Side-chain replacements in a nanobody designed against a Poribacteria ArsR-type protein

The target is an HTH arsR-type domain-containing protein from a Poribacteria bacterium, and the sequence used may be only one domain of it. The site spans several helices, neighboring loops and part of a strand. The binder is a 118-residue nanobody (VHH), numbered sequentially, like the target, and not by an antibody scheme. All structures, and all judgments of whether binding rises, falls or holds, come from computation and not from measurement.

Target sequence: MVLFLILCREECCVCELEAITGWEQSRISHQLRLLRLSGLVESRREGKYVIYFVPERIKEDELFRAIYHRAELPSEIVDKIRFVKSLRMRESGETEASRGAMANG

Starting nanobody sequence: QVQLQESGGGLVQPGGSLRLSCAASGSTISDYVVGWYRQVPGKERELVATISPEGETYFADSARGRFTISRGNAKNTVYLQMNNLKPEDTAVYYCWSLRRDDPDSSTWGQGTQVTVSS

Modelled complex:
């Protein structure tokens, strides 16, 4: 449940989820596999990272939206998501595709 | 591959201070995001503080204003200074690190016990 709610807000790799949750990577990977098998989460490769996300068709489903609005993330977890993304853990000095033109320095 | 060893835990009275050390070996820690997490038995491990290679820091609400995090890159070590300790800070503290642009580089230390009790 927690990983699904996080991914509804932001797409993440396993390392970002590890930083947010404090869970070991094997636990995260196992739960992501279950979420993928259930069709709730999909993945794509971006360089050496696998990025997990909740597809828009799931987020726009009427039944899902009713359930999602009842399941609230604590505000501290929301703040952790924002902070971990600001660390740019996947790439430092990356191209516009992941960070923007700043990497052209 | 980096290896992490925590130290500096112990027993302290409420209001006291401790400084935890996360000593790295096998690689230089200056290029890594480093975090301190803590875990009470039966509960999830939770983020306490992080420091980026550039020195940017984050603190959980429970730590903000009482804890600081810093790098001693000459000693290949990251420190967590904990002030005004409370019984609620009692936990095993773990160091974690990840090198940017290397998804397989995350590593946890073995943990150091902090106990705050009168």
């Amino acid at each position: 449940m927690v990983l699904f709610l996080i991914l509804c807000r932001e797409e993440c790799c396993v390392c970002e989820l590890e930083a947010i949750t404090g869970w070991e990577q094997s636990r995260i990977s196992h739960q992501l596999r279950l979420l993928r098998l259930s069709g709730l989460v999909e993945s794509r490769r971006e360089g050496k990272y696998v990025i997990y996300f909740v597809p828009e068709r799931i987020k726009e489903d009427e039944l899902f939206r009713a359930i999602y609005h009842r399941a609230e993330l604590p505000s501290e977890i929301v703040d952790k998501i924002r902070f971990v993304k600001s660390l740019r853990m996947r790439e430092s000095g990356e191209t516009e595709a992941s960070r923007g033109a700043m990497a052209n320095g | 591959q980096v290896q992490l060893q925590e130290s500096g835990g112990g027993l302290v009275q409420p209001g006291g201070s401790l400084r935890l050390s996360c000593a790295a070996s096998g690689s230089t820690i200056s290029d890594y995001v480093v975090g301190w997490y803590r875990q009470v038995p039966g509960k999830e491990r939770e983020l306490v503080a992080t420091i980026s290679p550039e020195g940017e820091t984050y603190f959980a609400d429970s730590a903000r204003g009482r804890f600081t995090i810093s790098r001693g890159n000459a000693k290949n070590t990251v420190y967590l200074q904990m002030n005004n300790l409370k019984p609620e800070d009692t936990a095993v503290y773990y160091c974690w690190s990840l090198r940017r642009d290397d998804p397989d580089s995350s590593t946890w230390g073995q943990g150091t016990q902090v106990t705050v009790s009168s």

Each variant is made from, and compared with, the reference, meaning the best design up to that point. Replacements are always in the nanobody.

Arg100Glu alters a CDR3 arginine that hydrogen-bonds to the backbone of target Leu87 and lies against Arg88 and Met89. The replacement is predicted to be highly unfavorable for binding and is discarded. The variant cannot be placed reliably on the target, so its contacts are unknown. Glutamate cannot donate the arginine's hydrogen bond, and it may be repelled by target Glu91.

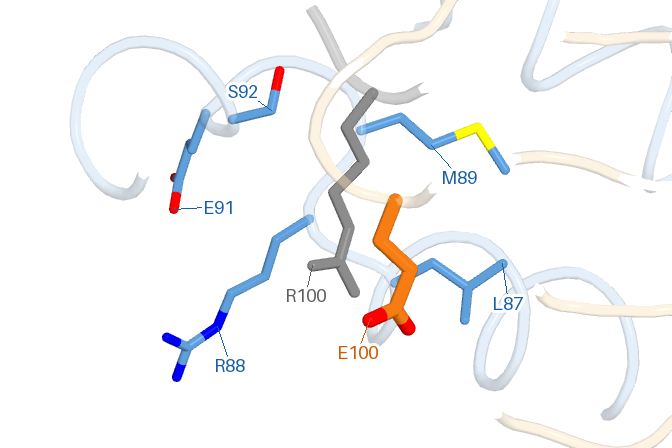
Arg100Glu near target Leu87, Arg88, Met89 and Glu91, with the old side chain gray, the new one orange and target residues blue. In every panel, a dashed line is a polar contact in that particular model; some don't hold up in repeat predictions, and the text doesn't count them.

Tyr58Arg + Asp101Gly changes a CDR2 tyrosine resting on target Lys80 and Phe83, and a CDR3 aspartate that sits near target Glu91 while its backbone bonds to Lys48, Tyr49 and Met89. With both replacements, predicted binding is better, and the variant becomes the reference. Arg58 keeps the Phe83 contact and hydrogen-bonds to target Ser86, while Gly101 retains the backbone bonds to Tyr49 and Met89. Removing an acid from beside Glu91 plausibly relieves repulsion, although neither replacement is tested alone.

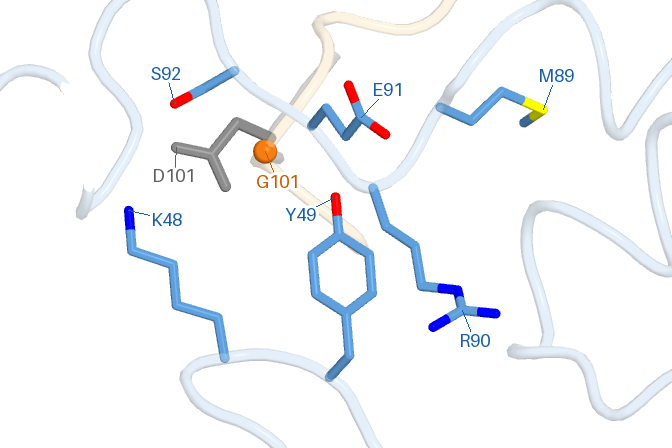
Asp101Gly near target Lys48, Tyr49, Met89 and Glu91.

Glu56Asp shortens a CDR2 side chain that has no persistent contact with the target. Predicted affinity shows no real departure from the reference, which stands. The aspartate likewise makes no lasting contact, and the charge is unchanged.

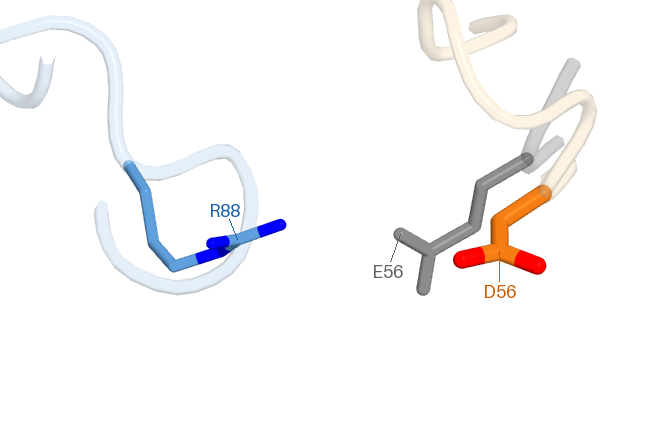
Glu56Asp shown with target Arg88.

Arg58Gln + Arg100Ser replaces two arginines, the first touching target Phe83 and Ser86, the second bonded to the backbone of Leu87 and Arg88 and lying along Arg88, Met89 and Glu91. The modelled interaction loses strength, and the pair is dropped. Gln58 reproduces the arginine's contacts, whereas Ser100 only grazes the target. The lost reach at position 100 is therefore the likelier cause.

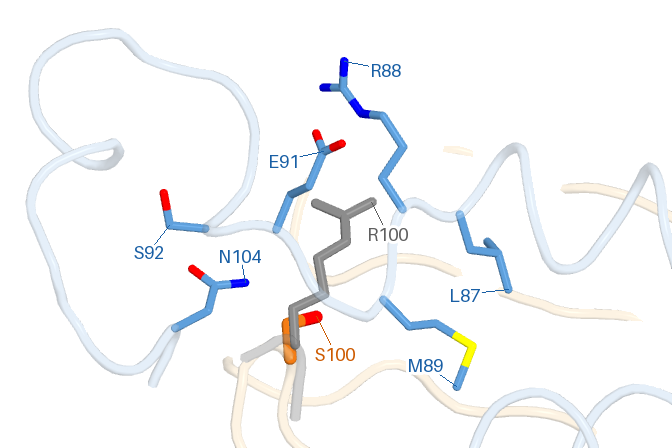
Arg100Ser near target Leu87, Arg88, Met89 and Glu91.

Leu98Tyr acts on a CDR3 leucine in contact with target Cys15 and Met89. It is predicted to be favorable for binding and joins the reference. The tyrosine keeps both contacts, packs against target Tyr49, and hydrogen-bonds to Tyr49 and the Met89 backbone. A ring tipped with a hydroxyl appears to suit this spot, which offers nonpolar surface with polar partners alongside.

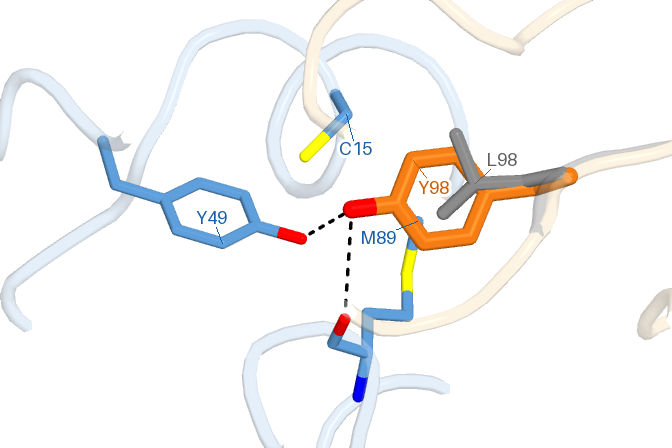
Leu98Tyr among target Cys15, Tyr49 and Met89.

Thr50Val + Glu54Asp changes two CDR2 residues, a threonine against target Phe83 and Leu87 and a glutamate salt-bridged to target Arg88. Binding is expected to be comparable, so the reference is retained. Valine, similar in shape to threonine, touches the same residues, while the shorter Asp54 hardly reaches Arg88. That salt bridge may matter little, or its loss may be offset by a new one between nanobody Arg45 and target Glu24.

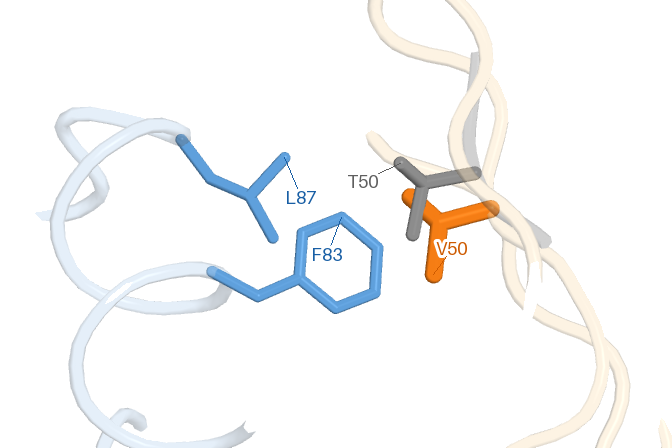
Thr50Val beside target Phe83 and Leu87.

Ser106Arg enlarges a CDR3 serine that hydrogen-bonds to target Glu18 and Gln25. Predicted affinity declines, and the serine stays. The arginine forms a salt bridge with Glu18, but nanobody Tyr37 and Trp96 lose their packing on target Ala19, and Tyr37 also on Gly22. The long side chain probably disturbs the neighboring fit by more than the charge pair repays.

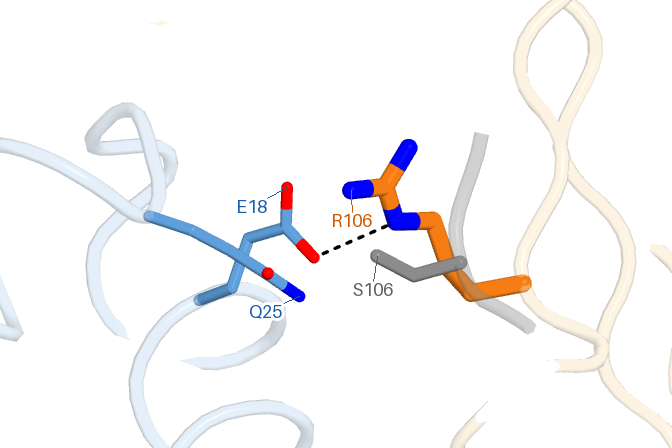
Ser106Arg near target Glu18 and Gln25.

Asp31Glu + Thr50Ile involves a CDR1 aspartate with no regular target contact and the threonine on target Phe83 and Leu87. The computed interaction keeps the strength of the reference, and neither replacement is adopted. Glu31 remains unengaged and Ile50 touches the same two residues, which suggests some latitude in side-chain size at position 50.

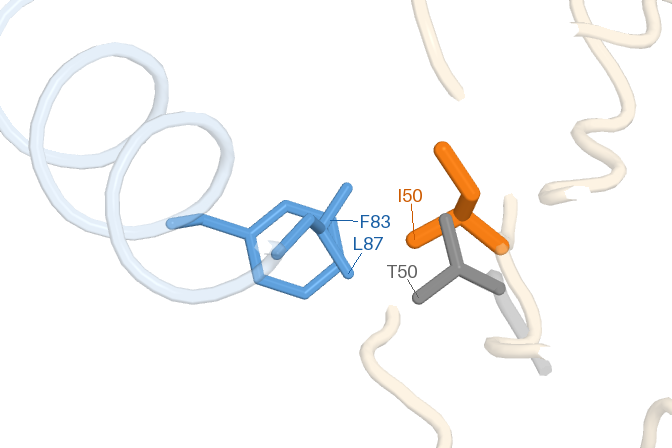
Thr50Ile beside target Phe83 and Leu87.

Tyr98Phe + Gly101Asn alters the tyrosine bonded to target Tyr49 and Met89, and the glycine whose backbone bonds to the same two residues. The pair is predicted to be unfavorable for binding and is set aside. Phe98 loses both hydrogen bonds and its contacts with Cys15 and Tyr49, resting instead on Leu87 and Met89. Asn101 keeps the backbone bonds and adds others to target Lys48 and Glu91. The missing hydroxyl is the more plausible cause, though it is not isolated here.

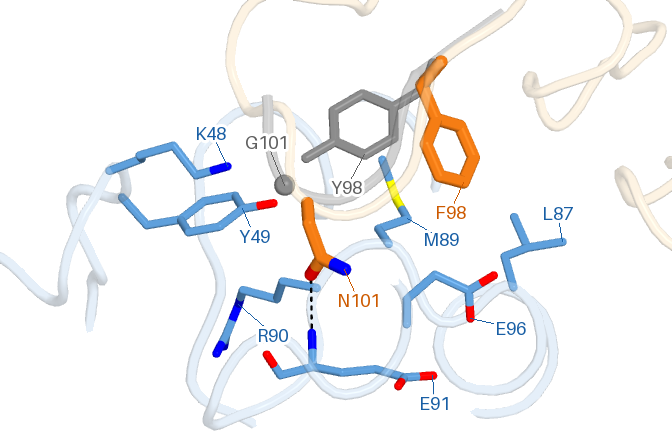
Tyr98Phe + Gly101Asn near target Lys48, Tyr49, Leu87, Met89 and Glu91.

Thr50Ile + Arg58Tyr changes the threonine on target Phe83 and Leu87 together with the arginine on Phe83 and Ser86. Binding is predicted to be better, and this variant becomes the reference. Ile50 touches Phe83, and the restored Tyr58 lies against Lys80 and Phe83 while hydrogen-bonding to the backbone of target Glu76. Nanobody Leu47, Glu56 and Asp61 also gain contacts along this helix, although the salt bridge from Glu54 to target Arg88 is lost. Since Thr50Ile made little difference alongside Asp31Glu, the tyrosine or the combination probably accounts for the gain.

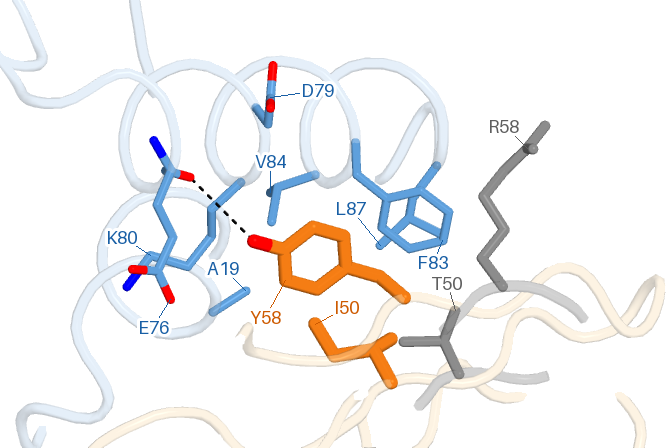
Thr50Ile + Arg58Tyr near target Glu76, Lys80, Phe83 and Leu87.

Ser52Ala + Pro103Ser replaces a CDR2 serine that only brushes target Leu87 and a CDR3 proline set against target Lys48 and Tyr49. Computed affinity is essentially level with the reference, which is kept. Ala52 stays marginal, and Ser103 still touches Tyr49, trading the Lys48 contact for a backbone hydrogen bond to Tyr49. The proline ring thus seems dispensable.

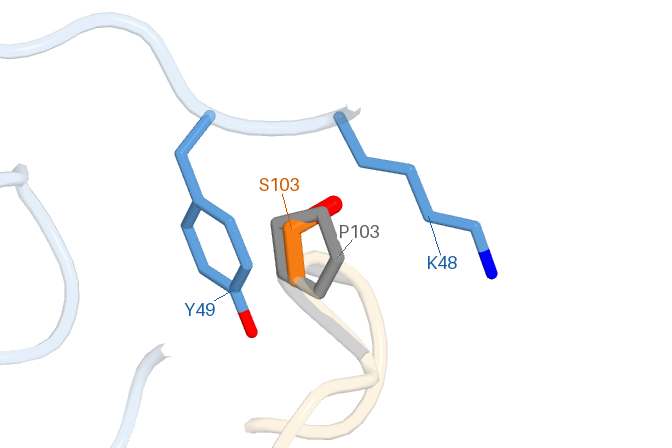
Pro103Ser beside target Lys48 and Tyr49.

Thr57Gln + Ser106Val changes a CDR2 threonine at the fringe of target Phe83 and the serine bonded to target Glu18. The interaction is predicted to lose strength, and the variant is not kept. Gln57 is equally peripheral, whereas Val106 cannot hydrogen-bond to Glu18, and nanobody Trp96 also loses its hold on that residue. Depriving the carboxylate of these partners is the likely cost.

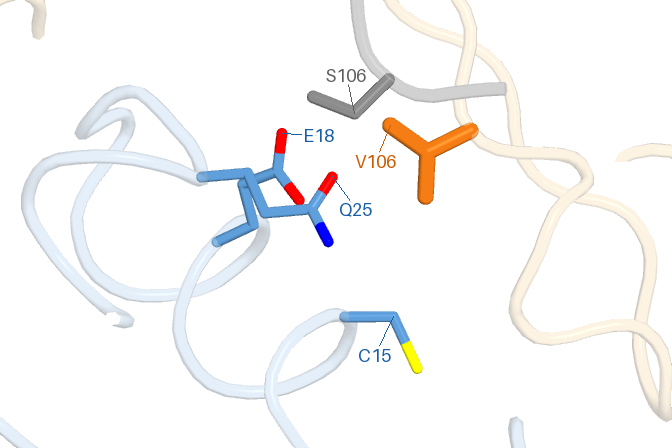
Ser106Val near target Cys15, Glu18 and Gln25.

Ile50Met + Thr57Ser alters the isoleucine on target Phe83 and the threonine that skims it. The pair is predicted to be neutral for binding, leaving the reference unchanged. Met50 preserves the packing and Ser57 remains at the edge, consistent with Phe83 accepting several nonpolar shapes at position 50.

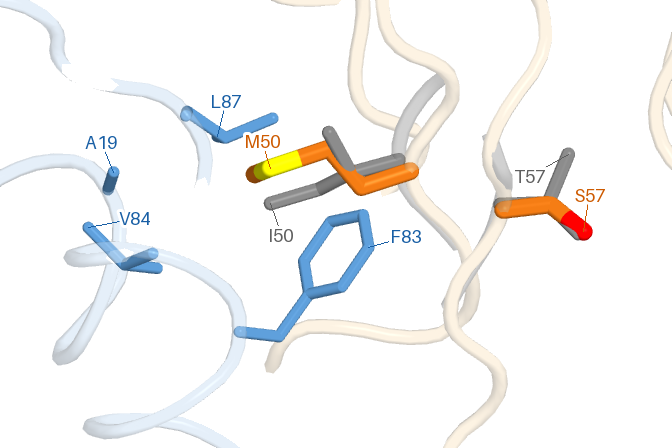
Ile50Met + Thr57Ser near target Phe83, Val84 and Leu87.

Ile50Val + Tyr98Trp changes that same isoleucine and the tyrosine that packs on target Cys15 and Met89 and bonds to Tyr49 and the Met89 backbone. Binding is expected to be far poorer, and the variant is rejected. Val50 still touches Phe83. Trp98 contacts Cys15, Tyr49 and Met89 but makes neither hydrogen bond, and nanobody Trp96 loses its bond to target Glu18. Valine was tolerated in an earlier background, so suspicion falls mainly on the tryptophan.

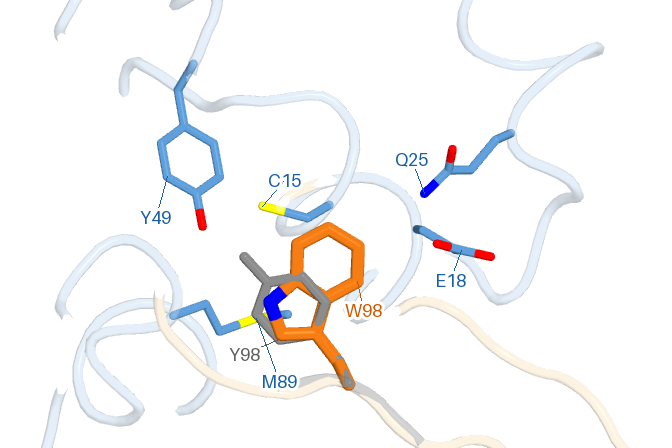
Tyr98Trp near target Cys15, Glu18, Tyr49 and Met89.

Ser106Lys lengthens the serine that hydrogen-bonds to target Glu18. Modelled affinity falls below that of the reference, and the replacement is not adopted. Lysine touches target Cys15, Glu18 and Gln25 but bonds only to Gln25, while nanobody Arg45 loses its bond to target Gly22 and Trp108 its packing on Glu18. Taken with arginine and valine, this suggests that the position needs a side chain that is both small and polar.

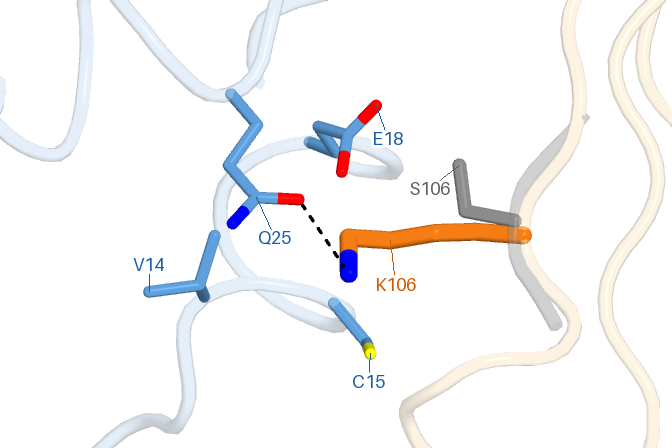
Ser106Lys near target Cys15, Glu18 and Gln25.

Tyr98Trp alone replaces the tyrosine engaged with target Cys15, Tyr49 and Met89. The predicted interaction loses strength against the reference, and tyrosine is retained. Trp98 packs on Cys15 and Tyr49 but gives up Met89 and both hydrogen bonds, supporting a role for the hydroxyl. The decline is smaller than with Ile50Val added, a difference the contacts do not readily explain.

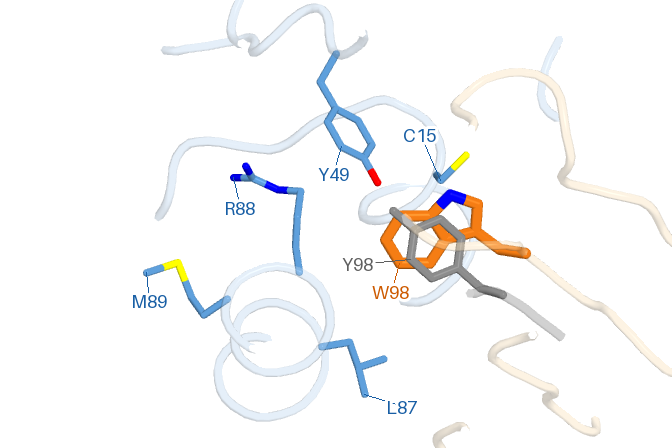
Tyr98Trp near target Cys15, Tyr49 and Met89.

The best design overall carries Thr50Ile + Leu98Tyr + Asp101Gly, with position 58 back at its original tyrosine. It is predicted to bind far better than the starting nanobody, and its interface is modelled with confidence.

Final nanobody sequence: QVQLQESGGGLVQPGGSLRLSCAASGSTISDYVVGWYRQVPGKERELVAIISPEGETYFADSARGRFTISRGNAKNTVYLQMNNLKPEDTAVYYCWSYRRGDPDSSTWGQGTQVTVSS

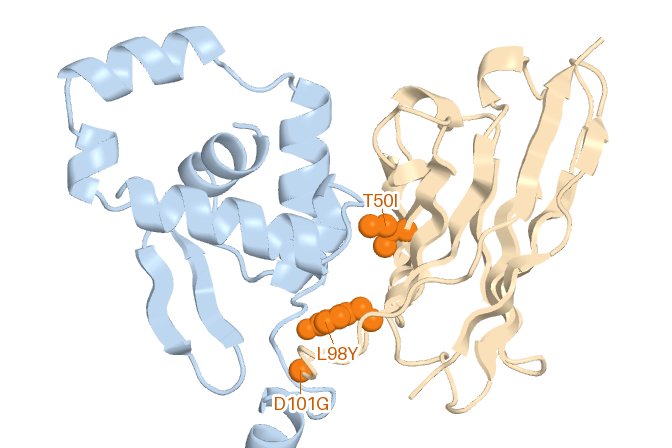
The final complex, with the target pale blue, the nanobody pale orange and the side chains that differ from the start as orange spheres.

Against this target, the predictions favor a CDR3 that bridges Tyr49 and the stretch from Leu87 to Met89. In the nanobody this means tyrosine at 98 for packing and hydrogen bonding, arginine at 100 to reach the target backbone, and probably an uncharged residue such as glycine at 101, near target Glu91. Target Glu18 is best met by a small hydroxyl at 106, alongside nanobody Trp96 and Trp108, while framework Tyr37 and Arg45 cover target Ala19 and Gly22. The target helix bearing Lys80 and Phe83 appears to prefer tyrosine at 58 with a medium-sized nonpolar residue at 50. Nanobody positions 31, 52, 54, 56, 57 and 103 tolerate the modest changes tried. The predictions argue against an acidic or short residue at 100, rings lacking the hydroxyl at 98, and long basic or nonpolar side chains at 106.